The target is a UBC core domain-containing protein from Archaea.

Target sequence: MPWLPEAIWKRRLESELVLMSESNSGSFSCSADKTVYEIVLNGPGLSKEGGTVSKRGTHLVRVLLKREFPYAGGIEVTWLSPIFHPNIRSEDGKVCIKLINQWAEGQTVKQVVDALKQLLENPNPASPLNHEAADYFEANPNALNFAEPPAFRKPRIVG

Starting minibinder sequence: SLPYQLKQMFEIFYEGLEEAVEKNDHALFAGVERIFLRRAEQFATEEQQKILLARYEAIIAKLQ

Predicted structure:
């Protein structure tokens, strides 16, 4: 199994924390060993409780940097808050790794977080981890449109 | 009063805490709260922390 030497791996973990701190992503905490991030994301999402689909604007996610990081399979992403989403497994919050790993090896935690924000707002029902959610989003393509239409929010350009 | 950048940084936490109270989601509340408190200590002066904590305390009172 290809691992960085421990001292180099720890230096990379430190570098990741610096990058996250500099990116104005002030909505996270990091473990003392710098392997676990908990991140607050905002954006349009759904949850399903007791058969009722509900809107959620705030999401808690965990990014784990495994010993194999930065190599493939070295990043694990778990959605910790309730979510009803085609690409997030309902039982344990596992996020579809293929959608996260489509960028090249050497992905940063910041890039993963940016990809998670994109995934939240752009569910892909074609390759689901949650088939019920995939069916829901195919039947309801505007399900994540929580914001008022631009006309309600006043057009930015009037003349 | 709080600087604009500090207000902007913290609004996401209040939105999250309020949502967690509304939905009676204690796990979400605890997670957002932990990050909020750490960031308040890290980025705010003691005077600014009093303002940030006042709004937070009003929200936490609703969990009871």
């Amino acid at each position: 199994m290809p691992w960085l030497p421990e001292a180099i791996w720890k230096r990379r973990l430190e570098s990741e924390l610096v990058l996250m701190s500099e990116s104005n992503s002030g909505s996270f905490s990091c473990s003392a060993d710098k392997t676990v991030y908990e991140i607050v994301l905002n954006g349009p999402g759904l949850s399903k409780e007791g058969g009722t689909v509900s809107k959620r604007g705030t999401h808690l996610v965990r990014v784990l940097l495994k010993r194999e990081f930065p190599y493939a399979g070295g990043i694990e992403v778990t959605w910790l808050s309730p979510i009803f989403h085609p690409n997030i497994r309902s039982e344990d919050g596992k996020v579809c790794i293929k959608l996260i790993n489509q960028w090249a090896e050497g992905q940063t935690v910041k890039q993963v977080v940016d990809a998670l924000k994109q995934l939240l707002e752009n569910p892909n029902p074609a390759s689901p981890l949650n088939h019920e959610a995939a069916d829901y989003f195919e039947a309801n393509p505007n399900a994540l449109n929580f914001a008022e239409p631009p006309a309600f929010r006043k057009p930015r350009i009037v003349g | 009063s709080l600087p604009y950048q500090l207000k902007q940084m913290f609004e996401i936490f209040y939105e999250g805490l309020e949502e967690a109270v509304e939905k009676n989601d204690h796990a979400l509340f605890a997670g957002v709260e932990r990050i909020f408190l750490r960031r308040a200590e890290q980025f705010a002066t003691e005077e600014q922390q009093k303002i940030l904590l006042a709004r937070y305390e009003a929200i936490i009172a609703k969990l009871q």

Every structure here is a prediction, and every effect on binding is computed from those structures rather than measured.

## Trial 1: G16A and R38Q

What happens when the binder takes G16A in helix 1 and R38Q in helix 2? The pair is predicted to impair binding greatly, so the starting design remains the baseline. There, G16 grazes target T58, while R38 rests against target S29 and hydrogen-bonds to the backbone of C30. The variant cannot be placed reliably on the target, and either mutation could be responsible.

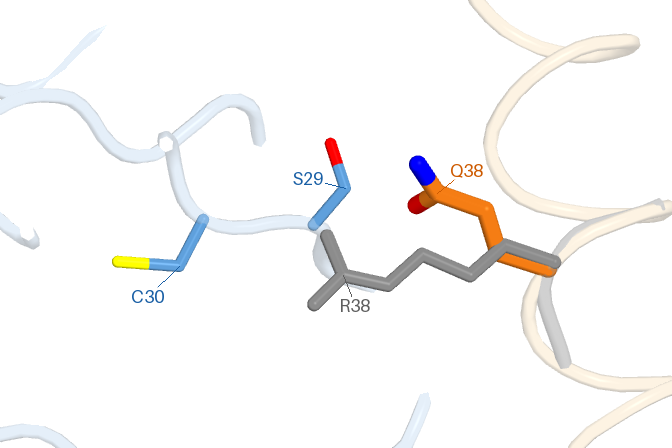
R38Q near target S29 and C30, overlaid on the baseline pose, with the old side chain gray, the new one orange and target residues blue. In every panel, a dashed line is a polar contact in that particular model; the text counts only contacts that most of the models share.

## Trial 2: R39V

How does R39V, in helix 2, fare? It is predicted to impair binding and is dropped. The arginine lies against target G26 and F28 and hydrogen-bonds to the F28 backbone. Valine keeps only the G26 contact, so the cost may come from giving up F28 with nothing to compensate.

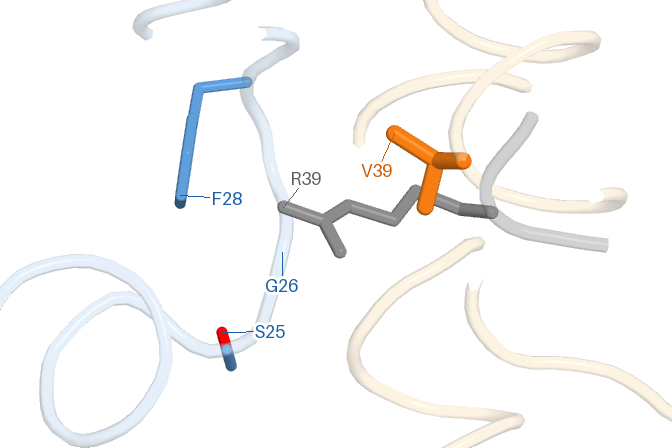
R39V beside target S25, G26 and F28.

## Trial 3: I35H

What does I35H do in helix 2? This mutation is predicted to impair binding severely, and the baseline stands. I35 sits against the target's strand residues F28 and E38, whereas the histidine variant has no dependable binding position. A flat, polar ring is probably a poor substitute for a branched hydrocarbon here.

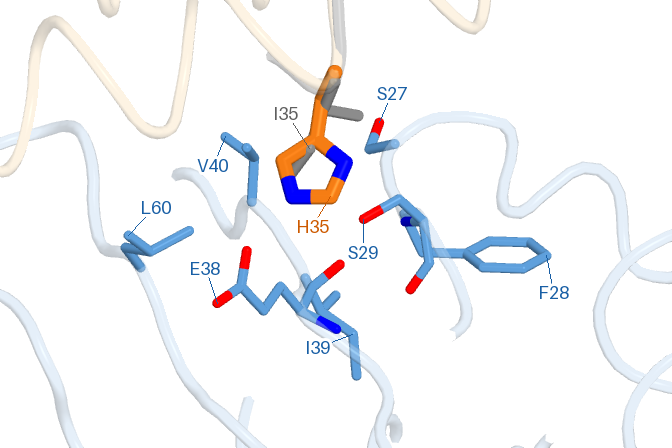
I35H overlaid on the baseline pose, near target F28, E38, V40 and L60.

## Trial 4: E19W and R39I

What follows from pairing E19W in helix 1 with R39I in helix 2? Together they are predicted to impair binding sharply, and neither is kept. E19 lies against target R56 and hydrogen-bonds to the backbone of G57 and T58 and to the T58 side chain, while R39 engages target G26 and F28. The variant's placement is uncertain. Tryptophan cannot accept hydrogen bonds as glutamate does, a plausible cause, though R39I may contribute.

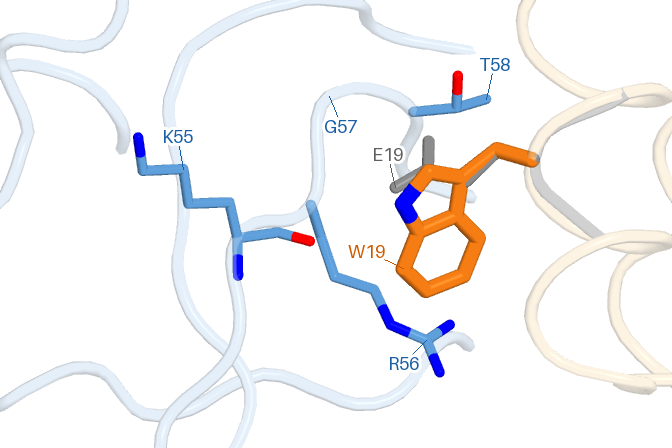
E19W overlaid on the baseline pose, beside target K55, R56, G57 and T58.

## Trial 5: I12P

How does the binder respond to I12P in helix 1? The proline is predicted to improve binding and enters the baseline. I12 contacts target V40 and N42, whereas P12 meets target S27. Elsewhere, binder E19, L28 and I35 gain contacts with target G57, T58 and S29, respectively, and binder E19 and K23 leave target R56. Proline often bends a helix, so it may reseat the binder, easing repulsion between the positive K23 and R56.

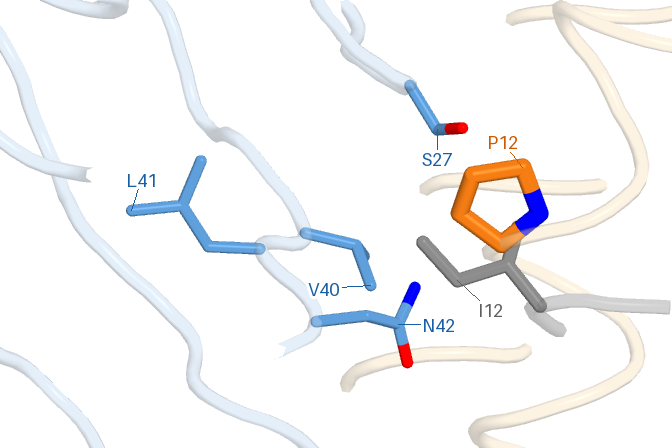
I12P among target S27, V40, L41 and N42.

## Trial 6: G16T and R39Y

What comes of G16T in helix 1 with R39Y in helix 2? The combination is predicted to impair binding greatly and is set aside. In the baseline, G16 just reaches target T58 and R39 leans on target F28; the variant yields no trustworthy complex. Threonine may crowd a spot where glycine allows a close approach, but its effect cannot be separated from the tyrosine's.

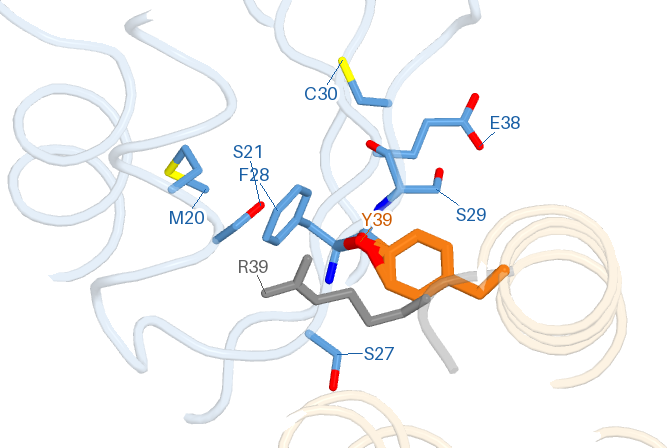
R39Y near target M20, S21, F28 and C30.

## Trial 7: I60K

Does I60K, in helix 3, make a difference? It is predicted to improve binding and is carried forward. Neither isoleucine nor lysine touches the target consistently, so the contacts do not explain the gain.

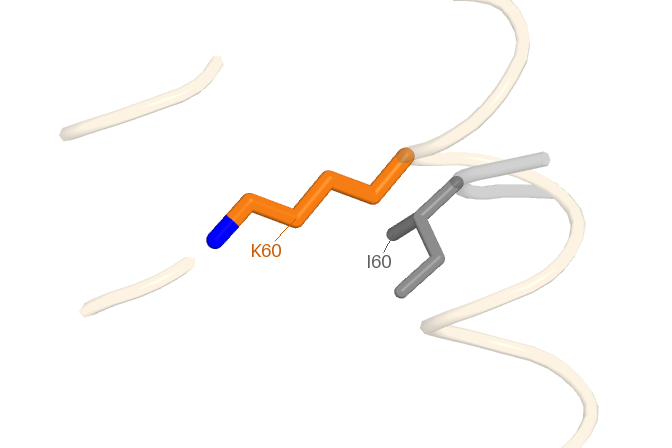
I60K, with no target residue close enough to be drawn.

## Trial 8: E15R and R39H

What is the effect of E15R in helix 1 alongside R39H in helix 2? The two are predicted to improve binding, and both join the baseline. E15 only brushes target N42 and T58, but R15 lies along N42 and hydrogen-bonds to it. H39 keeps the arginine's contact with target F28 and adds a hydrogen bond to its backbone, while binder F43 now reaches F28 too. Either mutation could supply the benefit.

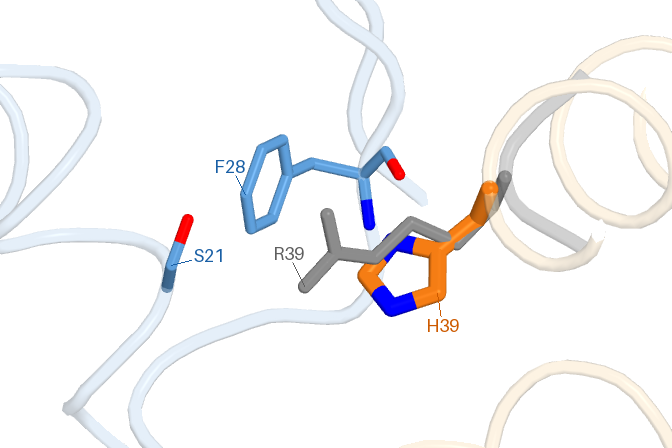
R39H beside target S21 and F28.

## Trial 9: G16N and Q42V

How do G16N in helix 1 and Q42V in helix 2 fare together? They are predicted to impair binding severely, leaving the baseline in place. G16 and Q42 lightly touch target T58 and C30, respectively, and the variant has no reliable docking position. Alanine, threonine and asparagine at binder position 16 all accompany large losses, suggesting little room for a side chain, although each comes with a second mutation.

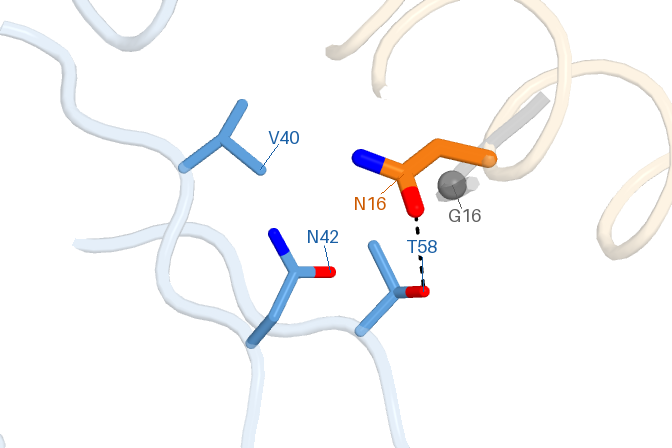
G16N near target V40, N42 and T58.

## Trial 10: Q42I

What does Q42I do alone in helix 2? It is predicted to impair binding, so glutamine stays. The faint contact of Q42 with target C30 disappears, and binder P12 loses target S27. A longer, polar side chain may be better suited to reaching this target strand.

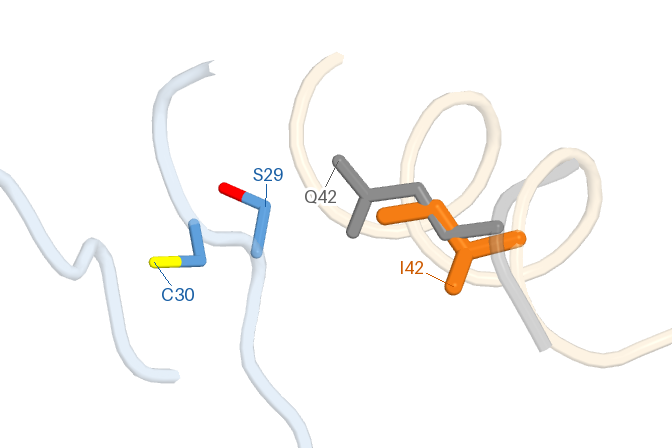
Q42I beside target S29 and C30.

## Trial 11: F43L

What happens with F43L in helix 2? Leucine is predicted to impair binding and is not retained. F43 sits against target F28, whereas L43 only skims target S21. The smaller side chain is still hydrophobic, so the loss likely reflects the missing contact between aromatic residues.

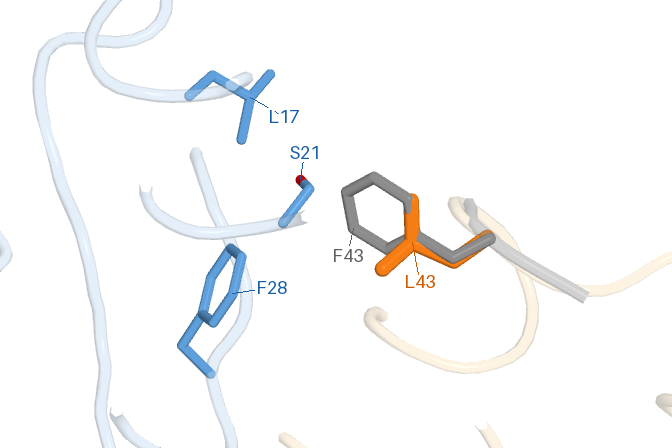
F43L among target L17, S21 and F28.

## Trial 12: D25S

How does D25S, in the loop between helices 1 and 2, affect the design? The change is predicted to impair binding, and the baseline keeps D25. The aspartate forms a salt bridge with target R56, while the neutral serine makes no lasting contact. Binder R38 also loses its hydrogen bond to the target C30 backbone. Losing the charge pair is the simplest explanation.

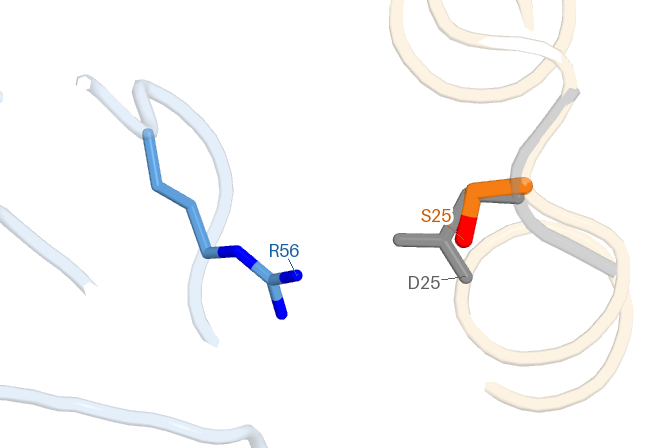
D25S beside target R56.

## Trial 13: F13M and H39A

What results from F13M in helix 1 with H39A in helix 2? This pair is predicted to improve binding and gives a new baseline. M13 retains the phenylalanine's contacts with target S27 and V40 and adds F28, which binder M9 now meets as well. A39 gives up the histidine's hydrogen bond and only grazes target F28 and S29, while binder I35 and R38 lose their packing against S29. Flexible methionine and small alanine may together let helix 1 settle around F28, but neither is tested alone.

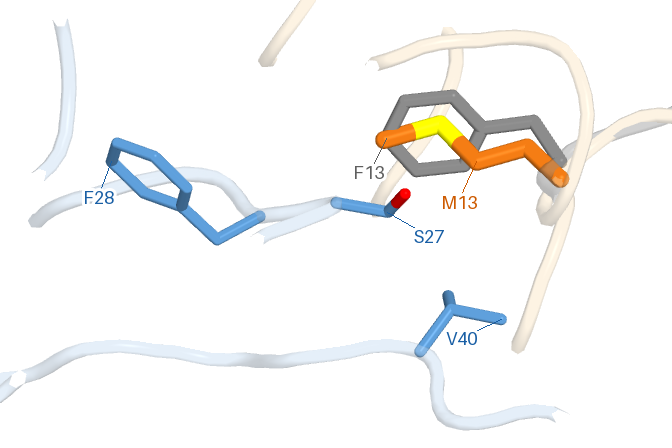
F13M beside target S27, F28 and V40.

## Trial 14: K23N

What does K23N do at the end of helix 1? It is predicted to leave binding about the same, and the baseline is unchanged. K23 hydrogen-bonds to the backbone of target K55, whereas N23 merely brushes target R156. That hydrogen bond appears to be dispensable.

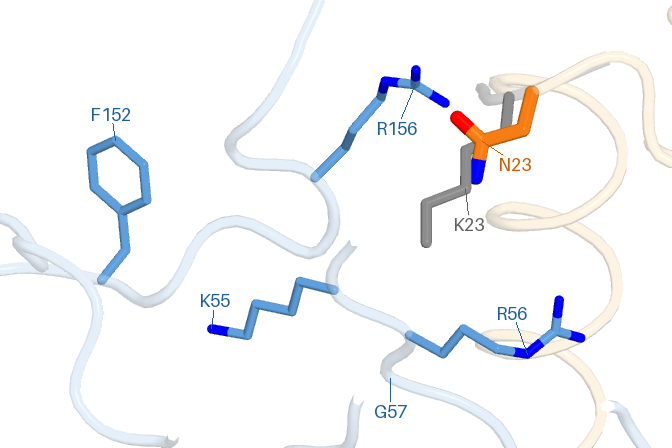
K23N near target K55, R56, G57 and R156.

## Trial 15: N24G and I35V

How does the binder fare with N24G in its loop and I35V in helix 2? Predicted binding hardly changes, and neither mutation is adopted. Binder position 24 makes no consistent contact either way. Valine touches target F28, E38 and V40 just as isoleucine does, suggesting that a slightly smaller branched hydrophobe serves this patch equally well.

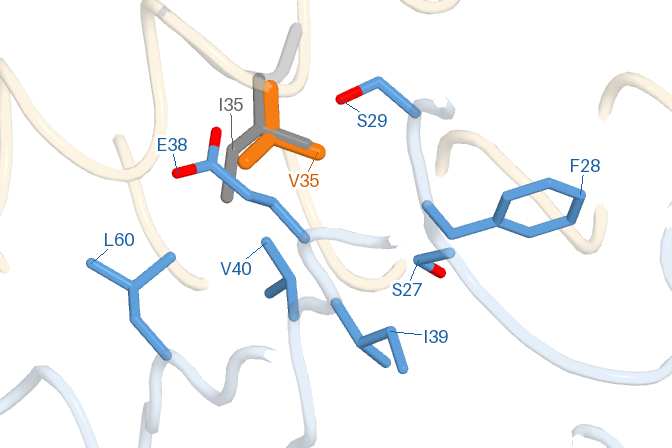
I35V near target F28, E38, V40 and L60.

## Trial 16: I35S and R38H

What follows when helix 2 takes both I35S and R38H? These mutations are predicted to impair binding and are discarded. Serine trades the isoleucine's close fit against target F28, E38 and V40 for glancing contacts with S29, E38 and V40. Binder R38 forms a salt bridge with target E38 in this baseline, whereas H38 touches and hydrogen-bonds to target S29. Lost hydrophobic contact, lost charge pairing or both could account for the result.

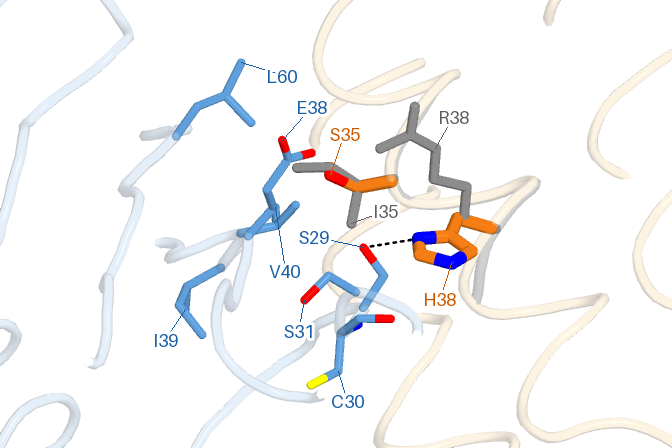
I35S and R38H near target S29, C30, E38 and V40.

## Trial 17: E22Y and I35M

What is the result of E22Y in helix 1 with I35M in helix 2? The pairing is predicted to impair binding, so the baseline holds. Neither residue at binder position 22 engages the target steadily. M35 keeps target E38 and V40 but exchanges F28 for L60, and binder Q5 loses its hydrogen bond to the backbone of target E22. Leaving F28 may be the cost, though an indirect effect of the tyrosine remains possible.

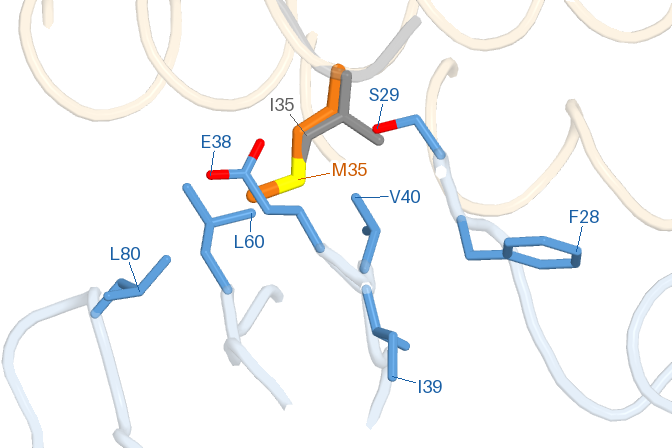
I35M among target F28, E38, V40 and L60.

## Trial 18: R34K and I35W

How do the helix 2 neighbours R34K and I35W act together? They are predicted to impair binding, and neither is carried forward. Lysine preserves the positive charge but loses the arginine's salt bridge with target E38. Tryptophan spreads across target E38, I39, V40, L60, V61 and L80, yet lacks the isoleucine's contact with F28. The wider footprint apparently does not make up for what the pair loses.

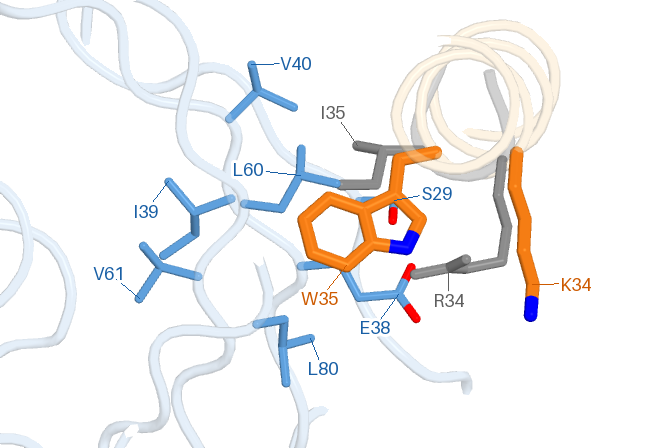
R34K and I35W near target E38, V40, L60 and L80.

## The best design and the target's preferences

The best design comes from trial 13 and carries I12P, F13M, E15R, R39A and I60K relative to the start. Together these are predicted to improve binding greatly, and the interface is modelled with confidence.

Final sequence: SLPYQLKQMFEPMYRGLEEAVEKNDHALFAGVERIFLRAAEQFATEEQQKILLARYEAIKAKLQ

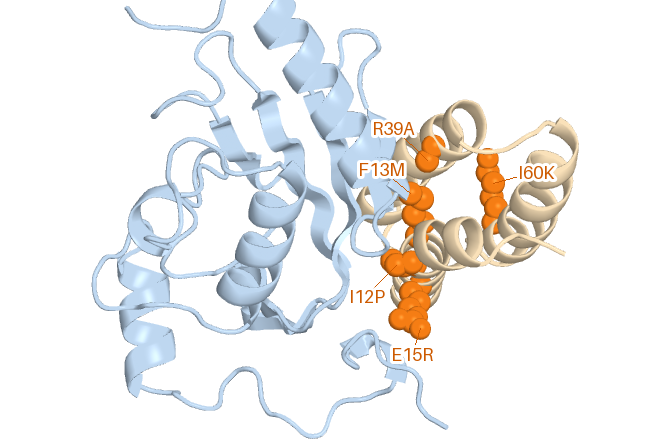
The whole final complex, with the target pale blue, the binder pale orange and the side chains that differ from the start as orange spheres.

The predictions favor hydrophobic cover for target F28 and V40, supplied by binder M13 and I35, with M9 and an aromatic F43 also meeting F28. Position 35 suits a compact, branched side chain, isoleucine or valine. Proline is favored at binder position 12, against target S27, and position 39 can be as small as alanine, at least alongside M13.

Around this core, they favor polar partners: binder E19 hydrogen-bonding to target G57 and T58, an acidic D25 opposite target R56, and arginines at 34 and 38 opposite target E38. Binder Q42 reaches target S29 and C30, and binder R15 lies against target N42.

The predictions argue against histidine at binder position 35, valine at 39, isoleucine at 42, leucine at 43 and serine at 25. With less certainty, because the mutations come in pairs, they also discourage replacing G16, putting tryptophan at 19, and using serine, methionine or tryptophan at 35.